The target is a phosphorylase from the Oscillatoriales, an order of filamentous cyanobacteria. The site is a mostly helical surface near its C-terminus, where exposed hydrophobic side chains lie beside a group of polar and positively charged ones.

Target sequence: MATSPPIQPQIDTILVPQGIEFRKVSRGLWATGQTQCRVVSIPLGSQGLTRFLDQWLGAQEQKNYPQNVVLMGLCGSLSPEIQGGNVVIYQGCTGRIGHRSDFVQRCNPELTDCIEQKLHAVAVVKTIQRVQGFTSDRVISSAQEKQQIHQIYQADVVDMEGFIVLEHLNSQGISGAILRVVSDGCHQDLPDLNSAIDDDGNLQILPLLTVFLQQPAAAAQLIQGSIKALRVLQEITTGLGTQT

Starting minibinder, 72 residues: DNEEEEKLPYLLNILLEEARKQKDVEYAEDLIDFLEDMIEELKKEGASPKIIYIIKSAINQLEDIVEELKSQ

Predicted structure:
Amino acid sequence: MATSPPIQPQIDTILVPQGIEFRKVSRGLWATGQTQCRVVSIPLGSQGLTRFLDQWLGAQEQKNYPQNVVLMGLCGSLSPEIQGGNVVIYQGCTGRIGHRSDFVQRCNPELTDCIEQKLHAVAVVKTIQRVQGFTSDRVISSAQEKQQIHQIYQADVVDMEGFIVLEHLNSQGISGAILRVVSDGCHQDLPDLNSAIDDDGNLQILPLLTVFLQQPAAAAQLIQGSIKALRVLQEITTGLGTQT
Amino acid sequence: DNEEEEKLPYLLNILLEEARKQKDVEYAEDLIDFLEDMIEELKKEGASPKIIYIIKSAINQLEDIVEELKSQ
Repeated sequence: MATSPPIQPQIDTILVPQGIEFRKVSRGLWATGQTQCRVVSIPLGSQGLTRFLDQWLGAQEQKNYPQNVVLMGLCGSLSPEIQGGNVVIYQGCTGRIGHRSDFVQRCNPELTDCIEQKLHAVAVVKTIQRVQGFTSDRVISSAQEKQQIHQIYQADVVDMEGFIVLEHLNSQGISGAILRVVSDGCHQDLPDLNSAIDDDGNLQILPLLTVFLQQPAAAAQLIQGSIKALRVLQEITTGLGTQT
Repeated sequence: DNEEEEKLPYLLNILLEEARKQKDVEYAEDLIDFLEDMIEELKKEGASPKIIYIIKSAINQLEDIVEELKSQ
């Protein structure tokens, strides 16, 4: 043999948005019997997420300090090359948070390679696409705005957490990666979910129902795409936790 | 006068019709799980019992769909 494989980083923490994404990831990891990796629910909204990350990292004792952290969840596509149900792994993430125009935060390349290698064995994953992410402090609802963000920022997917998480992990020297499943395509208009987001950035389910009922076809399409993506999310989490 | 109580069955029927069309037990079960999670969140926000009942009725219909598909 010309070389032996490098020692693989061990994922010790999965961060995942609260709610059904967290439940699906937790269920997927539980199916493996794995106990070495913890799943941590993160709040929605940029200010709440920032406060949570500061407190969470500040509360960690050195022996339990996270070293290899993966953010998981769903995302929207900004590119015609990326379809609903696709599994994407970030190379980096930029964002538009409040009035700031933020620099790119990079994912850790060794951890990213490790995740991709582990997922090659998962039968549910046909391809894993390497992407550039864009983090917004609001939901990008219109296909037209998705296209504009794609062209301006050269971003392939959109989320609400990626940049904030990477910024915190990188500032502490923690290896970070992002693995997501696409729930909506770049040509898909979403219901205007922003009217259901409160001042702290939390999604309120009663106002959300009002939005859905005003745009029922778009809501149904989003729900259907999300359900399919959540199945994939659970399956890739099981795949990630099963190998070696 | 709650517009949600009058229109929610319409949205749920769109989802139910898609579940019947797909004839996919896993999709129907995942939709049930999604709706149960939504009920849990709605209870935390103090949603009316009528909203909860409407969603539970859709879940019952999905459970019938699952049973029918499994019996084929």

The first two helices of the binder lay across this surface, from target I205 to R231, and also reached the target's earlier stretch around R23. All structures and binding outcomes here were computed, and none was measured. Each trial was compared with the parent sequence, meaning the best design up to that point.

The first trial tested L8F+D37Y, and the binder was predicted to perform like the parent sequence. On helix 1, F8 kept the contact with target L213 and added L209. On helix 2, Y37 traded a salt bridge with target R23 for packing against G19, I20 and R23. Binder D33 picked up a salt bridge to that arginine, which may have covered the loss.

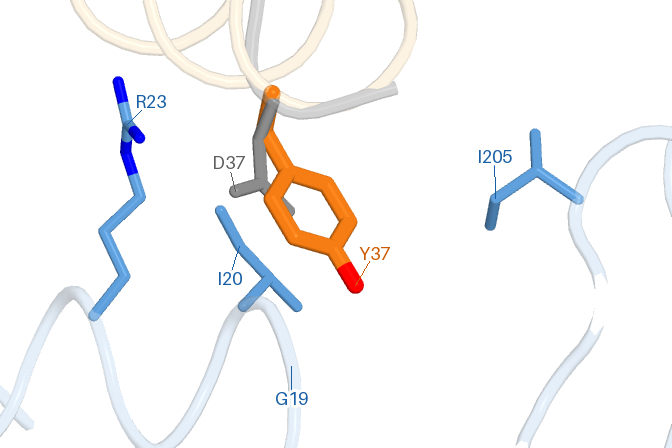
D37Y beside target G19, I20, R23 and I205, with the old side chain in gray, the new one in orange and target residues in blue. Dashes in these pictures mark polar contacts in a single prediction; the text follows the consensus of the predictions, so the two can differ.

With L11G+I14V, predicted affinity fell far below that of the parent sequence. Binder L11 had rested on target L213, P216 and A220, whereas glycine held no steady contact. V14 only grazed target P216 and A220, the latter a former packing partner of I14. Both changes removed hydrophobic bulk from helix 1, probably leaving this patch poorly covered, and glycine also tends to destabilize helices.

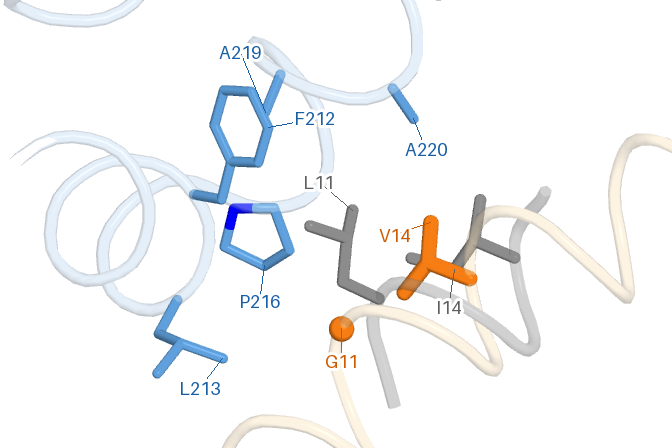
L11G+I14V near target F212, L213, P216, A219 and A220.

Once E4V+E26K was made, the binder was expected to grip about as tightly as the parent sequence. V4 gave up a hydrogen bond to target T210 but packed against L209 as well as L213. K26 leaned on target R231, bringing like charges together. Either these effects canceled or neither mattered much.

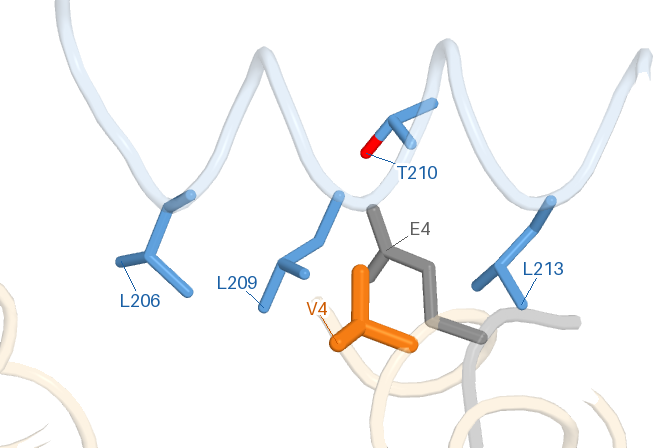
E4V near target L206, L209, T210 and L213.

The D30L+L42V changes seemed to hurt predicted binding badly. L30 still lay against target I227 and touched R231, but could not form the aspartate's salt bridge with that arginine. V42 kept the contacts with target I205 and L206 using a shorter side chain, one less suited to a helix. Lost charge pairing and a looser hydrophobic fit were both plausible causes.

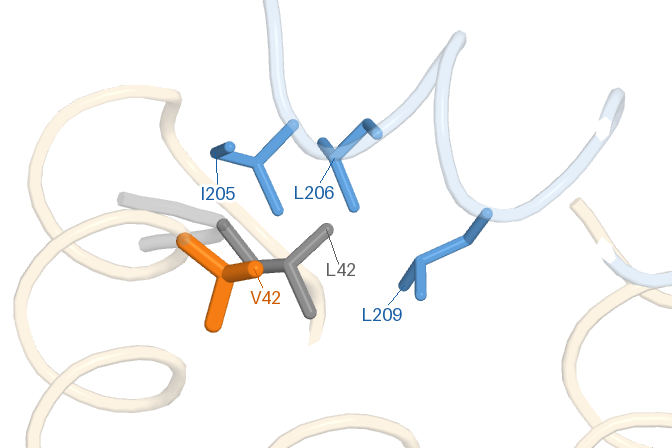
L42V beside target I205, L206 and L209.

K7F+E18Q came out as affinity-lowering in the prediction. F7 packed on target L213 as the lysine had, while Q18 kept the contact with Q224 and added A220. The contacts did not explain the decline.

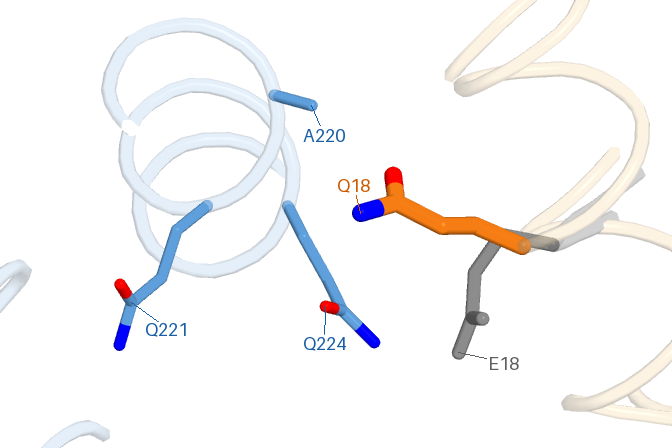
E18Q near target A220, Q221 and Q224.

In the model, L8V+L31E appeared to leave the binder worse at binding. V8 merely brushed target L209 and L213, and E31 took the leucine's place against I227. Nearby, binder Y27 lost its own contact with I227. A carboxylate is costly to shield from water, so putting one against an isoleucine was a likely liability, though the change at position 8 could have contributed.

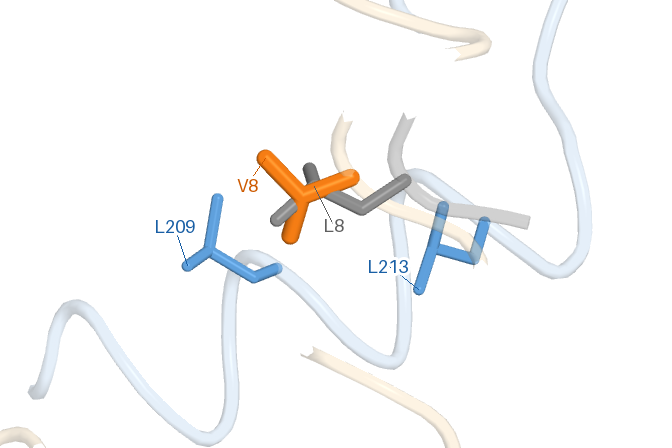
L8V near target L209 and L213.

When Y27M+L42W was assessed, the binder was predicted to underperform the parent sequence by a wide margin. The tyrosine had spanned target Q224, I227 and K228, but methionine reached only Q224. W42 packed on target I205 and L209 in place of I205 and L206, and helix 1 lost contacts with target L213 and P216. The bulky tryptophan may have shifted the binder, and new salt bridges elsewhere did not make up the deficit.

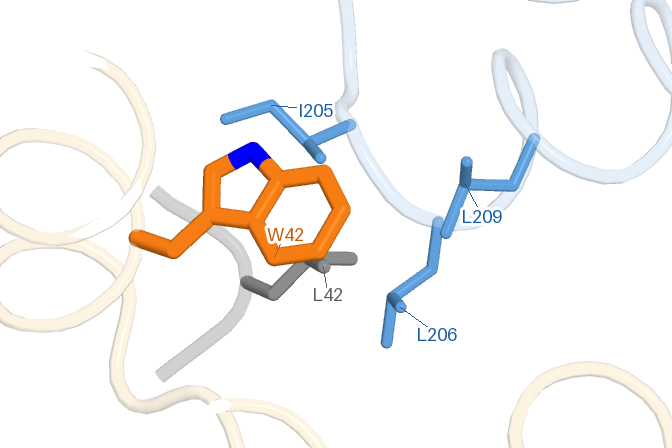
L42W beside target I205, L206 and L209.

For K7E+D30R, computed affinity dropped steeply from that of the parent sequence. The model could not place this binder with confidence, so its contacts were unknown. Both changes reversed a charge. K7 had only packed on target L213, but D30 had paired with target R231, making repulsion between arginines a reasonable suspect.

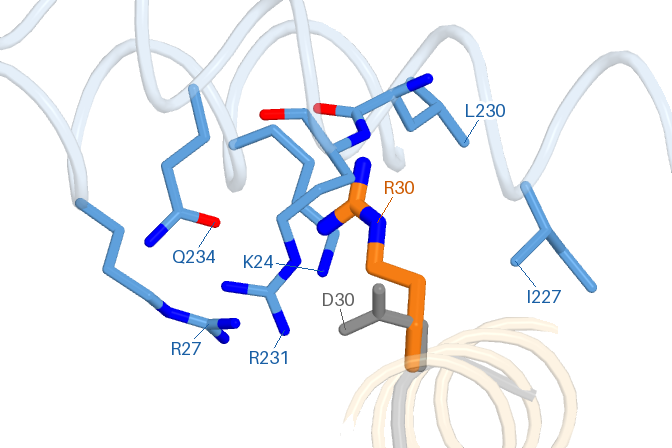
D30R, with the variant laid onto the earlier design's pose, near target K24, R27, I227, L230, R231 and Q234.

With L8Y+F34V in place, the binder was expected to hold the target more loosely than the parent sequence did. Y8 touched target L209 and L213, much as the tolerated F8 had, although binder E4 lost its contacts with target T210 and L213. V34 kept target I20 and I227 but no longer reached I223. The smaller side chain probably left a hollow among these isoleucines.

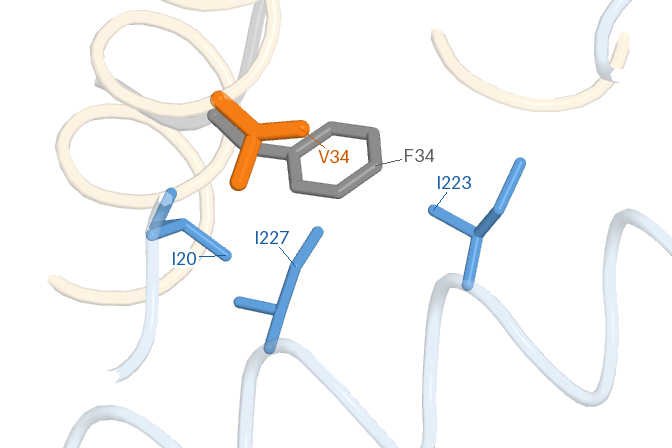
F34V among target I20, I223 and I227.

L11Y+M38Y seemed to do serious harm to predicted binding. Y11 added target F212 and A219 to the leucine's contacts. Y38, replacing a methionine that scarcely met target I205, packed on I205 and L209 and hydrogen-bonded to their backbone. These gains did not explain the result. Binder L15 lost target I223, so crowding was possible, as was the cost of burying hydroxyl groups in a hydrophobic patch.

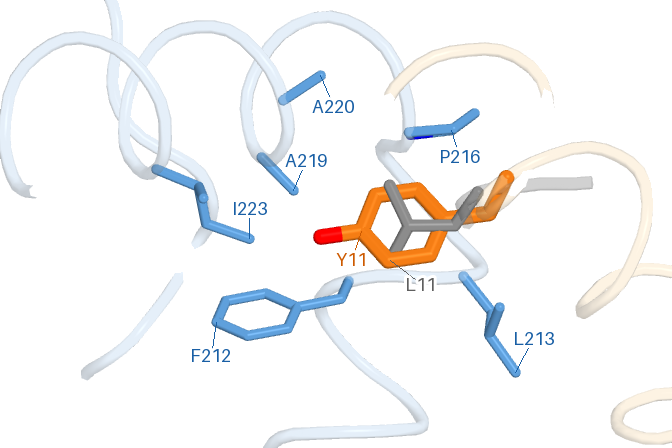
L11Y near target F212, L213, P216, A219, A220 and I223.

K7H+L8Q was predicted to preserve affinity. Both original side chains had packed on target L213, and neither replacement kept a steady contact. Instead, binder P9 met L213, while binder L11 gained target A219 and I14 gained P216. Helix 1 apparently could settle differently, which suggested that the contacts from positions 7 and 8 were replaceable.

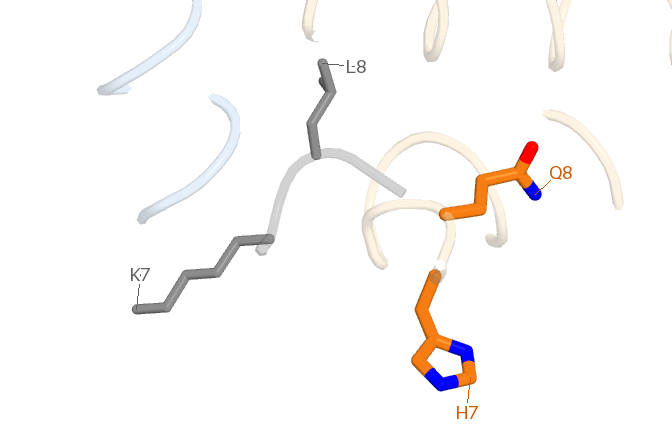
K7H+L8Q, with the old binder laid onto the new pose and no target residue close enough to be drawn.

In the model, I14L+Y27F appeared to make the binder better at binding, and it became the parent sequence. L14 still packed on target A220, and F27 on Q224, I227 and K228. Binder L11 gained target A219, while E4 lost its hydrogen bond to T210. With the changed positions keeping their partners, the contacts offered little explanation. Leucine favors helices more than isoleucine does, and phenylalanine keeps the ring without a hydroxyl to accommodate, so either could have helped.

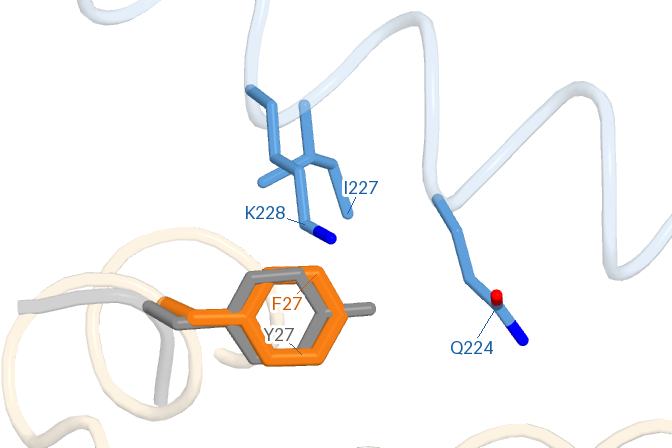
Y27F against target Q224, I227 and K228.

Q22L+M38F was assessed on that background, and the binder was predicted to outperform the parent sequence, so these changes were carried forward too. L22, like the glutamine, only skimmed target K228. F38 turned glancing contacts into packing against target I205, L209 and F212, a good setting for a nonpolar ring. Elsewhere, the backbone of binder L14 hydrogen-bonded to target Q224, and binder E18 formed a salt bridge with K228. The contacts pointed toward F38, although it was not tested alone.

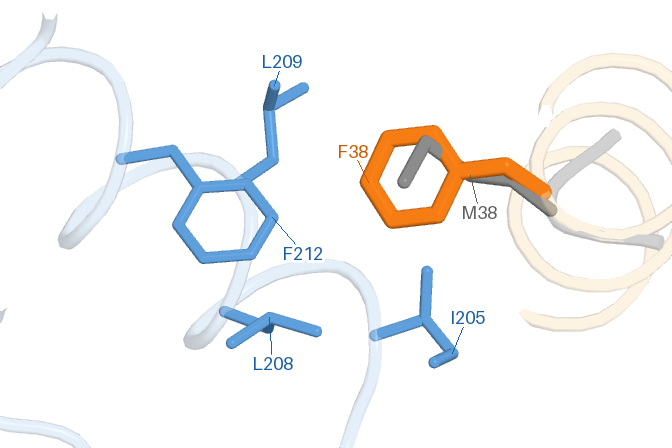
M38F beside target I205, L208, L209 and F212.

With K7R+E41Q, predicted affinity roughly matched that of the parent sequence, which stayed in place. R7 kept the packing on target L213 and added a hydrogen bond to its backbone, while the bond between binder L14 and target Q224 disappeared. Q41 lay against target I205 just as the glutamate had, suggesting that this contact did not need a charge.

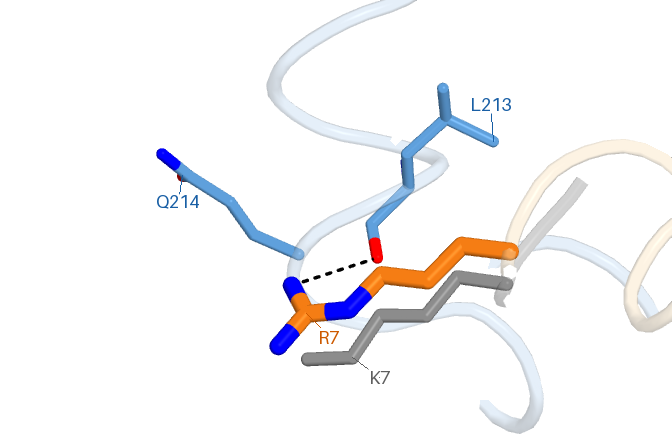
K7R near target L213 and Q214.

Once K7Y+F34E was made, the binder was expected to grip far more loosely than the parent sequence. No reliable bound arrangement emerged. K7 had touched target L213, and F34 had covered I223 and I227. Since position 7 had tolerated some substitutions, the likelier cause was replacing that phenylalanine with a charge facing hydrophobic side chains.

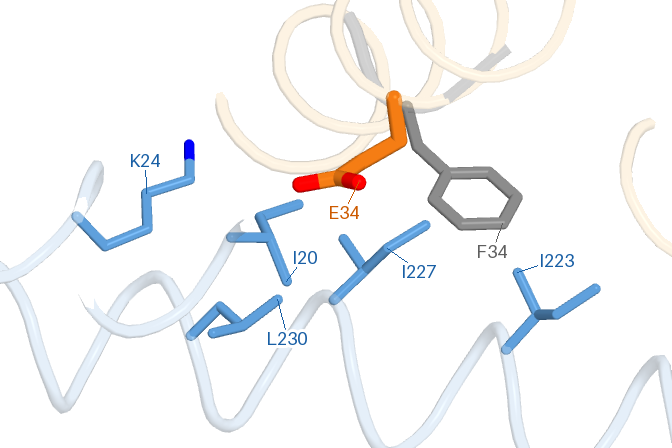
F34E, with the variant laid onto the earlier design's pose, near target I20, K24, I223, I227 and L230.

E4P+F38K seemed to hurt predicted binding. P4 barely reached target L213, and K38 kept only a faint touch on I205 where the ring had covered I205, L209 and F212. Binder L42 also lost target L209, and binder E45 lost its hydrogen bonds to the backbone of I205 and L206. Lysine probably suited this greasy patch poorly, though proline may also have disturbed helix 1.

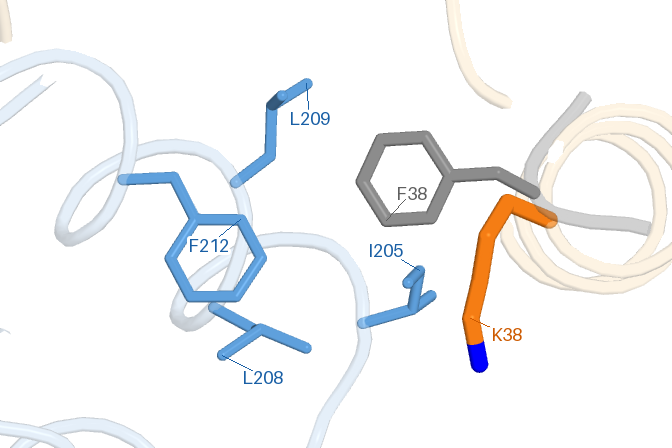
F38K beside target I205, L208, L209 and F212.

E18D+D30Y registered as affinity-lowering in the model. The shorter D18 still touched target Q224 but lost the salt bridge to K228. Y30 exchanged its salt bridge with target R231 for packing on K24, L230 and R231 and a hydrogen bond to Q234. Binder D24 and E26 paired with R231 instead, but binder L31 lost target I227. The placement of the acidic groups seemed to matter as well as their charge.

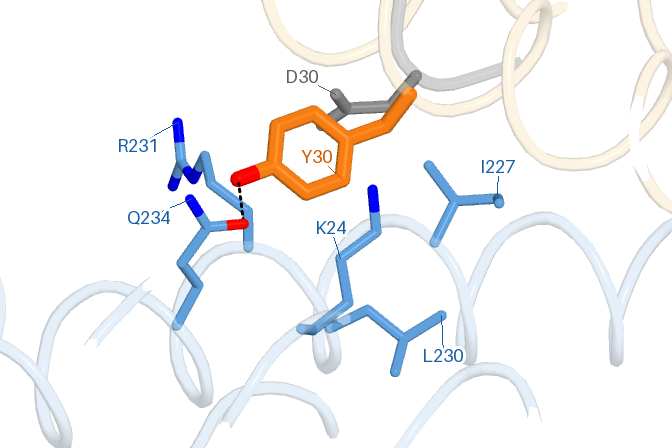
D30Y near target K24, I227, L230, R231 and Q234.

The best design overall carried I14L+Q22L+Y27F+M38F. It was predicted to bind better than the starting design, with a confidently modelled interface.

Final sequence: DNEEEEKLPYLLNLLLEEARKLKDVEFAEDLIDFLEDFIEELKKEGASPKIIYIIKSAINQLEDIVEELKSQ

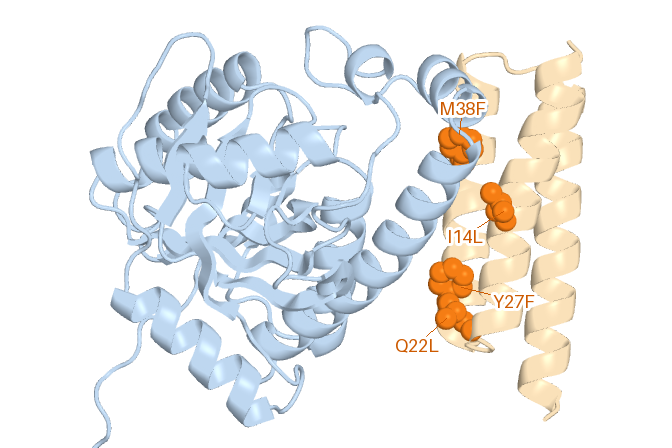
The whole final complex, with the target in pale blue, the binder in pale orange and the side chains that differ from the start as orange spheres.

For this target, the predictions favored a well-fitted hydrophobic face with acidic residues at its edge. Changes came in pairs, so each preference remains an inference. On binder helix 1, leucines at 11, 14 and 15 covered the target surface from P216 to Q224. On helix 2, F27, L31 and F34 gathered around target I227, while F38 and L42 covered I205 and L209. Binder E18 and D30 paired with target K228 and R231, and binder E45 hydrogen-bonded to the backbone of I205 and L206. Binder positions 4, 7, 8, 26, 37 and 41 each accepted at least one substitution with little predicted effect.

The predictions argued against charges at binder positions 31, 34 and 38, against giving up the ring at 27 or 34, and against replacing E18 or D30. They also disfavored both smaller and bulkier replacements for the leucines at 11 and 42, even where a larger side chain reached more of the target.